Substitutions in a minibinder against an antitoxin SocA-like Panacea domain-containing protein

The target was a bacterial antitoxin SocA-like Panacea domain-containing protein.

Target sequence: MKAMDVAARIINRCIDMNNPISNLKLQKILYFINMHYLVNRQKHLIDGELFEAWQYGPVIEEVYNKYAVFVANPIKVRDIRANIEHFPQDDANMLYNFIDKAANVPSWQLVEFSHARGGAWDRVYRDGVGAHEIIPNVFIEEEARSIRERQ

Starting binder, the first template: GSEGLDPEEERAFRYASFPAMRKLARRFLRELRSGKEPPEELKERYLRGFVERYGNDSAEVVRAALDQGIANPDLPRLTEEEFRRIVRGQ

None of these binders was made or assayed; all structures and effects on binding were computed predictions.

(1) When V61M and P76Q were tried together, predicted binding dropped. The binder's Val61, in helix 3, had rested against target Leu24 and Tyr56, while its loop residue Pro76 had no lasting contact. The mutant could not be placed reliably on the target. Methionine may have crowded the valine's site, or losing proline may have loosened the loop.

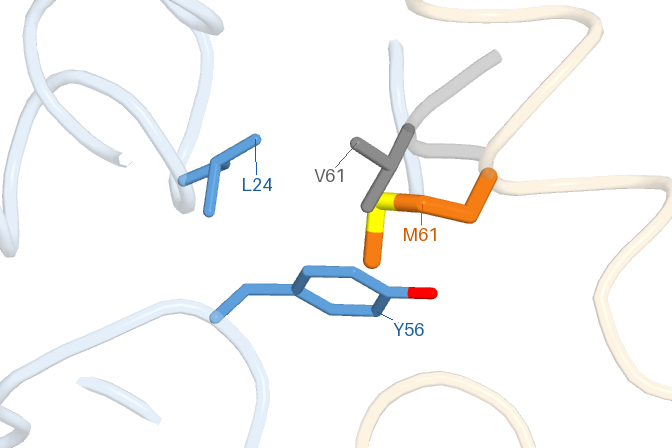
V61M, overlaid on the template's pose, with the old side chain in gray, the new one in orange and target Leu24 and Tyr56 in blue. In every panel, a dashed line is a polar contact in that particular model; some don't hold up in repeat predictions, and the text doesn't count them.

(2) Next came F18H with V87Q, a pair predicted to hurt binding. In binder helix 1, Phe18 had lain against target Val111 and Glu112; in helix 4, Val87 had met target Met35 and Ile147. No dependable complex emerged. Both substitutions put polar groups at largely nonpolar contacts, so either could have been responsible.

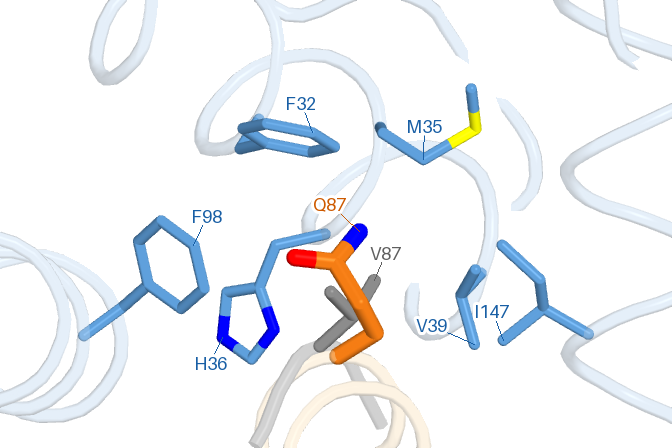
V87Q among target Phe32, Met35, His36, Val39, Phe98 and Ile147.

(3) The effect of Y15E with G69Y was to raise predicted affinity. In binder helix 1, Tyr15 had leaned on target Gln55, whereas Glu15 found no stable partner. In helix 3, Tyr69 grazed target Trp108, where glycine had made no consistent contact. Replacing glycine may have steadied the helix, but the contacts explained little of the gain. This mutant became the template.

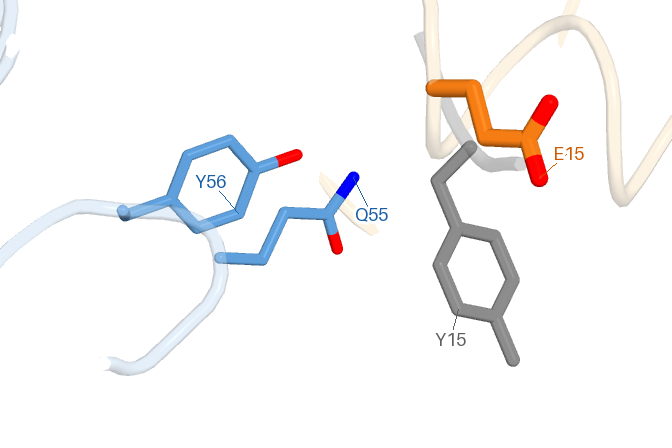
Y15E beside target Gln55 and Tyr56.

(4) In the R77K/R84E mutant, the binder's modelled hold on the target was weaker. Its loop residue Arg77 had contacted target Gln109 and formed a salt bridge with Glu112, and its Arg84, in helix 4, had lain on target Ile147. The new arrangement was uncertain. Lysine's shorter reach and the charge reversal at position 84 were both plausible causes.

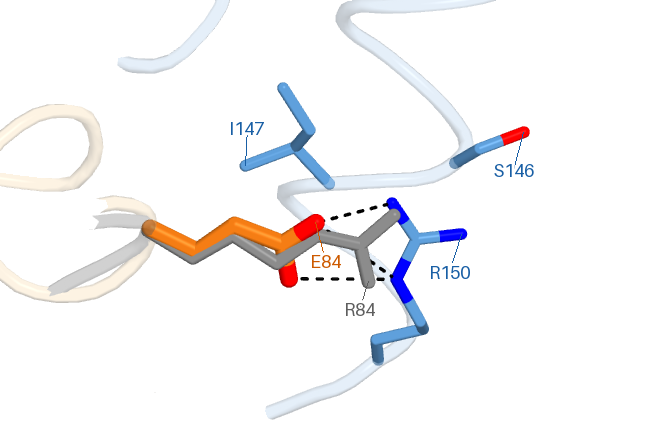
R84E near target Ser146, Ile147 and Arg150.

(5) When I86E was tried alone, computed binding fell. Ile86, in binder helix 4, had nestled against target Phe98 and Lys101, and the mutant had no well-defined bound position. Although glutamate could in principle pair with the lysine, the cost of burying a charge beside an aromatic ring probably dominated.

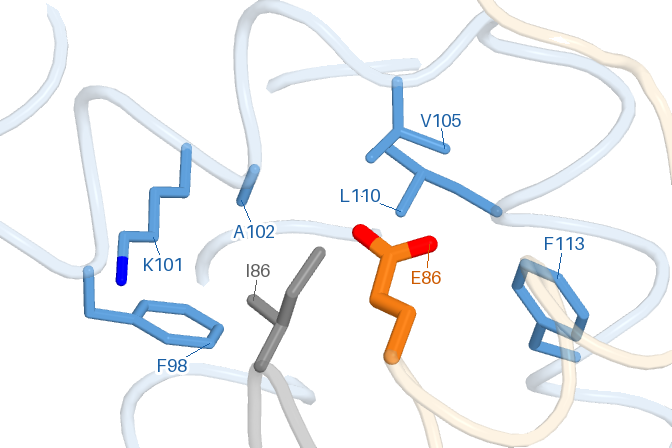
I86E, overlaid on the template's pose, near target Phe98, Lys101 and Val105.

(6) The next mutant carried E60M and I86W, which were predicted to impair binding. Met60, in binder helix 3, kept the glutamate's contact with target Ala72. The binder's Trp86 retained target Phe98 and Lys101 and also reached Ala102 and Val105. Elsewhere, binder Arg88 met target Arg148, but binder Ser58 lost its hydrogen bond to target Tyr56. The bulky indole may have shifted the binder, widening contact without improving fit.

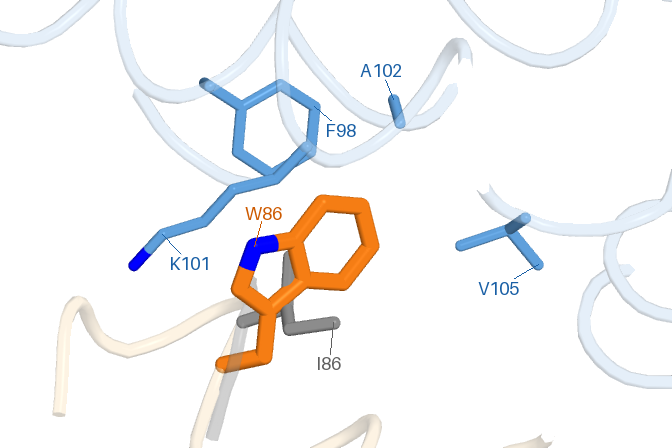
I86W with target Phe98, Lys101, Ala102 and Val105.

(7) S58W increased this binder's predicted affinity. In the binder loop before helix 3, Ser58 had hydrogen-bonded to target Tyr56; tryptophan instead lay against Tyr56, Val111 and His115. Binder Ser2 also gained a hydrogen bond to target Gln55. Covering this partly aromatic patch with a broad ring was apparently worth more than the serine's polar contact. S58W joined Y15E and G69Y in the template.

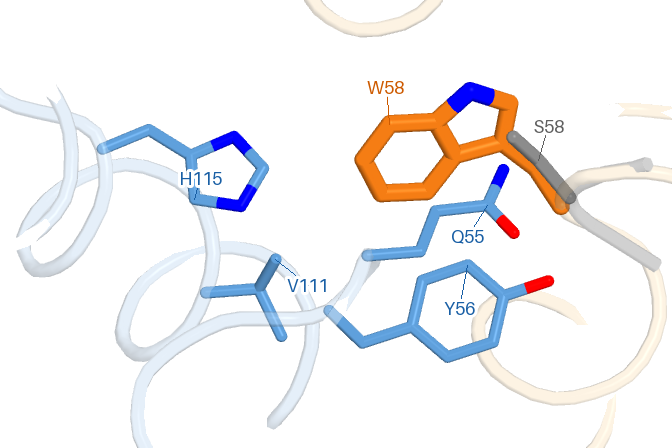
S58W, with the old binder overlaid on the new pose, among target Gln55, Tyr56, Val111 and His115.

(8) In the V61F/Q68K mutant, the predicted hold on the target was much weaker. In binder helix 3, Val61 had fitted among target Leu24, Tyr56 and Trp108. The binder's Gln68 had hydrogen-bonded to target Ser107 and the backbone of Ala103, Val105 and Ser107. No credible binding mode remained. Phenylalanine may have been too large, and the new lysine may have been repelled by target Lys25.

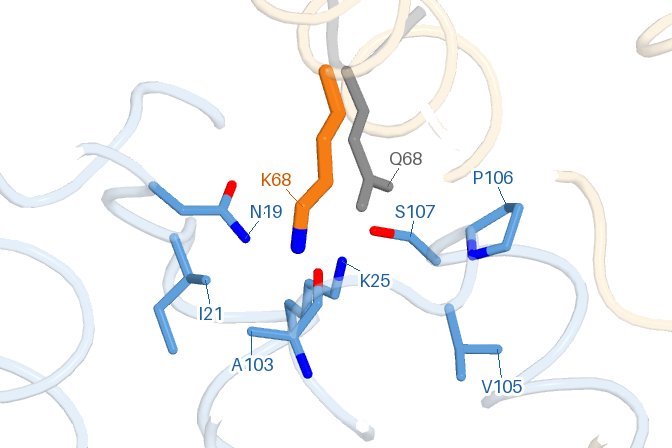
Q68K, overlaid on the template's pose, near target Lys25, Ala103, Val105 and Ser107.

(9) When F18A and P76D were tried, modelled binding fell sharply. Binder Phe18 had covered target Val111, Glu112 and His115, whereas binder Pro76 had only brushed target Asn104, Pro106 and Gln109. The mutant's position was unresolved. Alanine would have left the ring's site uncovered, although a change in loop shape could also have contributed.

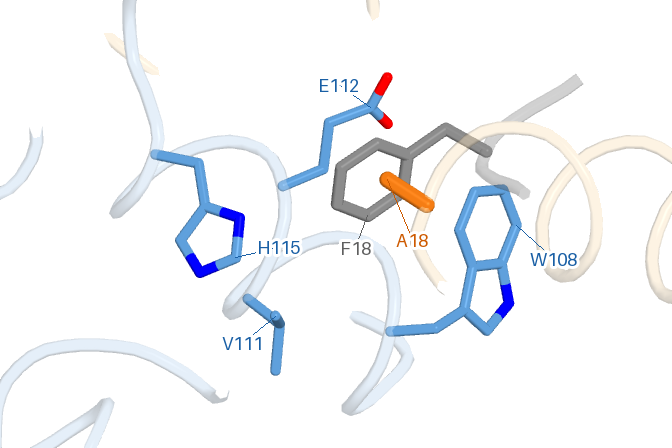
F18A facing target Trp108, Val111, Glu112 and His115.

(10) D57E and Y69L followed, and were predicted to hurt binding severely. The binder's loop residue Asp57 had hydrogen-bonded through its backbone to target Tyr56. In this template, binder Tyr69 rested on target Pro106 and hydrogen-bonded to Trp108. The mutant gave no trustworthy complex. Leucine could not supply the tyrosine's hydroxyl, a possible cause that was not separable from D57E.

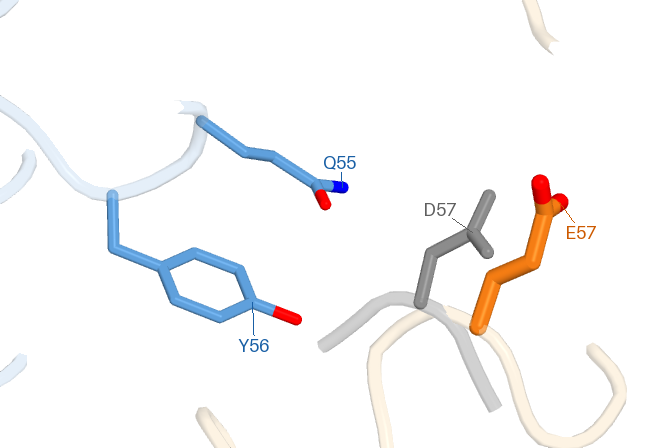
D57E, overlaid on the template's pose, beside target Gln55 and Tyr56.

(11) The effect of D57F with W58Q was to lower computed affinity. Binder Phe57 only skimmed target Gln55 and Tyr56, without the former backbone hydrogen bond. Binder Gln58 kept target Tyr56 but gave up Val111 and His115, consistent with a preference for a large ring there. Binder Arg77 gained contact with target Trp108, while binder Ser2, Pro7 and Arg11 parted from target Gln55, Val129 and Asp127, respectively.

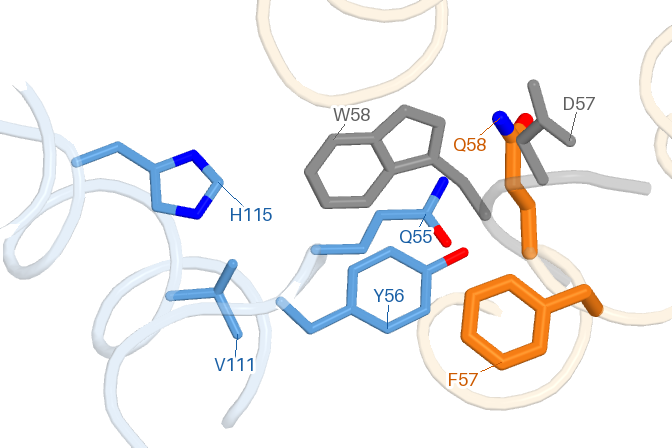
W58Q and D57F with target Gln55, Tyr56, Val111 and His115.

(12) In the F18M/L75M mutant, the binder's expected grip was weaker. Its Met18 touched target Trp108 and Glu112 but missed Val111 and His115, which phenylalanine had covered. Its loop residue Met75 added target Val105 to the leucine's contacts with Asn104 and Pro106. Binder Trp58 also lost target Val111, and binder Ser2 its bond to target Gln55. Flexible methionine seemed an incomplete replacement for the ring, though F18M was not examined alone.

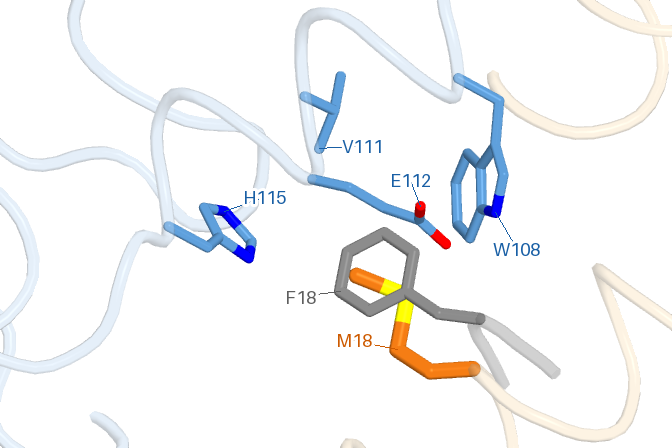
F18M facing target Trp108, Val111, Glu112 and His115.

(13) When E60W and L78Q were tried, predicted binding dropped steeply. Binder Glu60 had made only glancing contact with target Tyr56. Leu78, in the binder loop before helix 4, had sat against target Val105 and Phe113, its backbone hydrogen-bonded to Gln109. No clear bound structure was obtained. A polar amide probably suited that nonpolar patch poorly, and the added tryptophan may have interfered too.

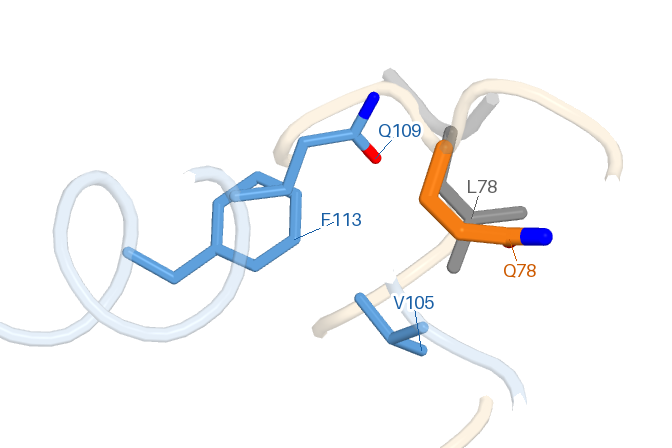
L78Q near target Val105, Gln109 and Phe113.

(14) Next were R14E and F83L, which were computed to harm binding greatly. Arg14, in binder helix 1, had lain on target His115 and Trp121 and formed a salt bridge with Asp127. Phe83, in binder helix 4, had sat among target Phe32, Val105, Leu110 and Phe113. The mutant lacked a reliable placement. Repulsion from the aspartate and underfilling of the hydrophobic site were both reasonable explanations.

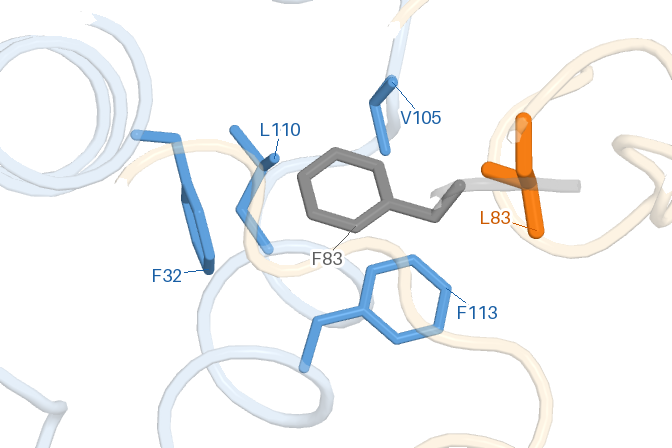
F83L, overlaid on the template's pose, among target Phe32, Val105, Leu110 and Phe113.

(15) N56Q reduced this binder's predicted affinity. Neither asparagine nor glutamine at this binder loop position touched the target consistently, so the contacts did not explain the result.

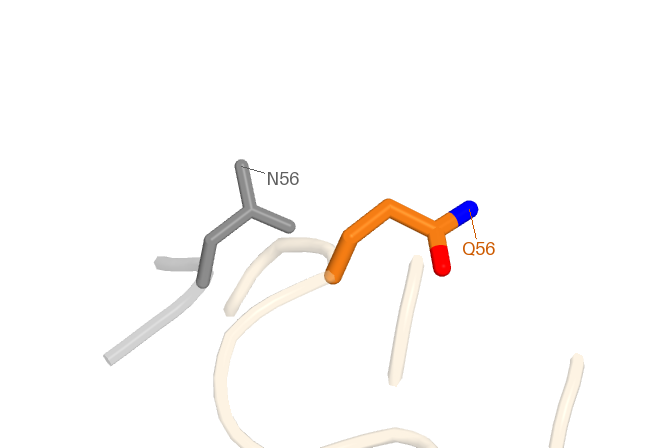
N56Q, with no target residue close enough to be drawn.

(16) In the F18S/R88Q mutant, the modelled hold on the target was far weaker. Binder Phe18 had spanned target Val111, Glu112 and His115. Arg88, in binder helix 4, had hydrogen-bonded to the backbone of target Ile147 and, through its own backbone, to target Asn40. The new complex was ill-defined. Loss of the ring fitted the other results at position 18, but shortening the arginine may also have mattered.

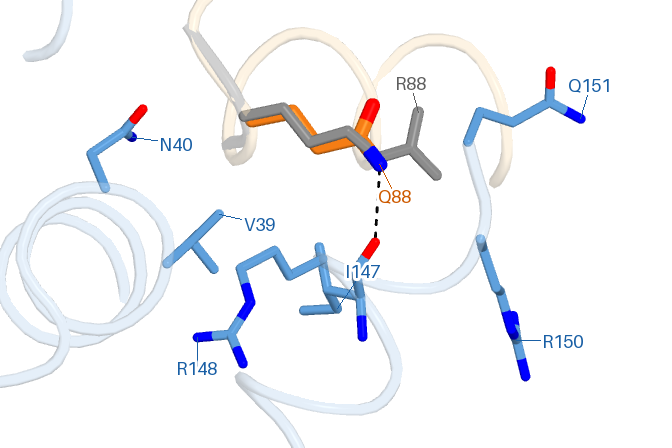
R88Q near target Val39, Asn40, Ile147 and Arg148.

(17) When T79F was tried alone, computed binding fell markedly. The binder's loop residue Thr79 had scarcely reached target Phe113, and the mutant could not be positioned with confidence. So slight a contact did not account for the loss; the ring may have disturbed the turn into helix 4.

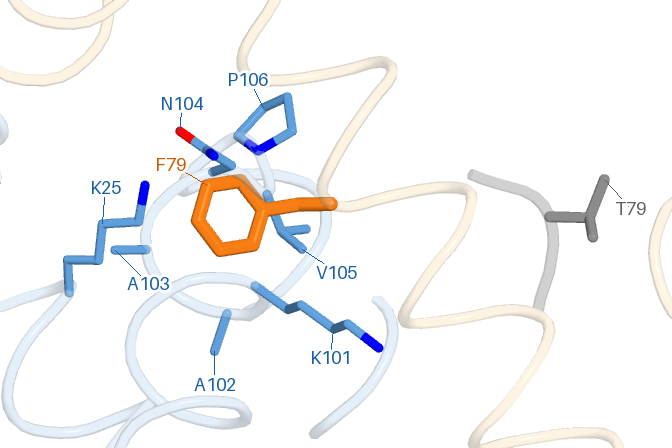
T79F, overlaid on the template's pose, with target Lys101, Asn104, Val105 and Pro106.

(18) E10K and Q68E came next, and were predicted to help binding greatly. In binder helix 1, Glu10 had hydrogen-bonded to target Tyr125 and touched Asp127; lysine merely grazed Asp127. Binder Glu68 gave up the glutamine's bonds to target Ala103 and Val105, kept those to Ser107 and formed a salt bridge with Lys25. Binder Arg11 and Arg14 gained salt bridges to target Asp122, and binder Asp57 a backbone hydrogen bond to target Gln55. Binder Ser2 lost its bond to Gln55, and binder Pro7 and Arg11 their packing against target Val129 and Asp127, respectively. Better charge matching was a likely reason, consistent with the Q68K mutant, but neither substitution was isolated. Both were retained.

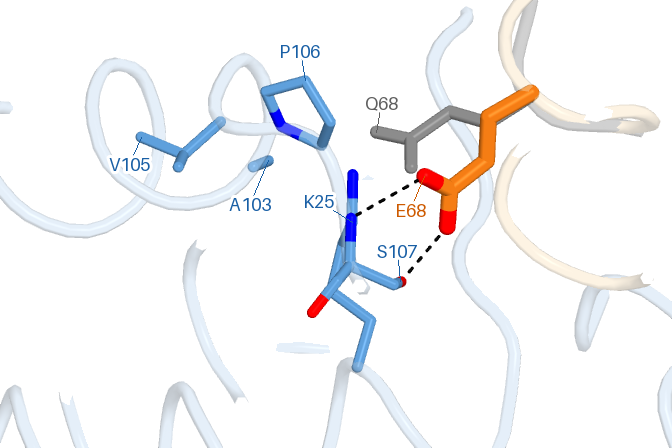
Q68E with target Lys25, Ala103, Val105, Pro106 and Ser107.

The best design overall was mutant 18, which carried E10K, Y15E, S58W, Q68E and G69Y and was predicted to bind far better than the starting binder.

Final sequence: GSEGLDPEEKRAFREASFPAMRKLARRFLRELRSGKEPPEELKERYLRGFVERYGNDWAEVVRAALDEYIANPDLPRLTEEEFRRIVRGQ

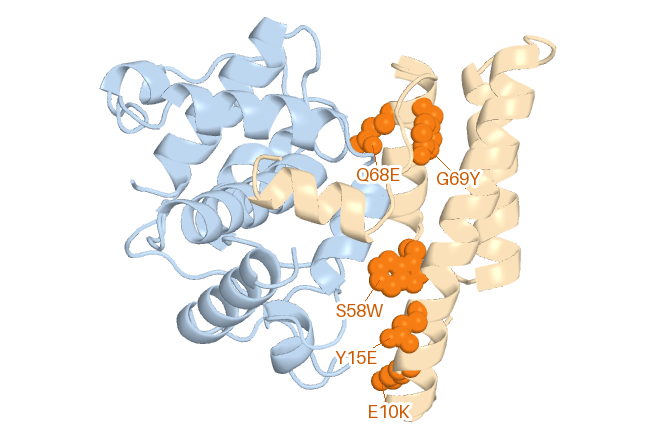
The final complex, with the target in pale blue, the binder in pale orange and side chains that differ from the start as orange spheres.

Overall, the predictions favored a binder that covered the target's surface from Val105 to His115, and its Tyr56, with well-fitted nonpolar side chains. In the binder, this meant aromatic rings at positions 18, 58, 69 and 83, a compact valine at 61 and leucine at 78. Binder Ile86 and Val87 extended the hydrophobic contact to target Phe98, Met35 and Ile147. Complementary charges were favored alongside these: binder Glu68 opposite target Lys25, binder Arg11 and Arg14 opposite target Asp122 and Asp127, and, in the final complex, binder Glu15 opposite target Arg117.

Single substitutions in the binder supported tryptophan at 58 and argued against glutamate at 86, phenylalanine at 79 and glutamine at 56. With less certainty, because the substitutions came in pairs, the predictions also favored avoiding replacements for Phe18 or Phe83, extra bulk at 61 or 86, polar side chains at 78 or 87, a positive charge at 68 and a negative charge at 14.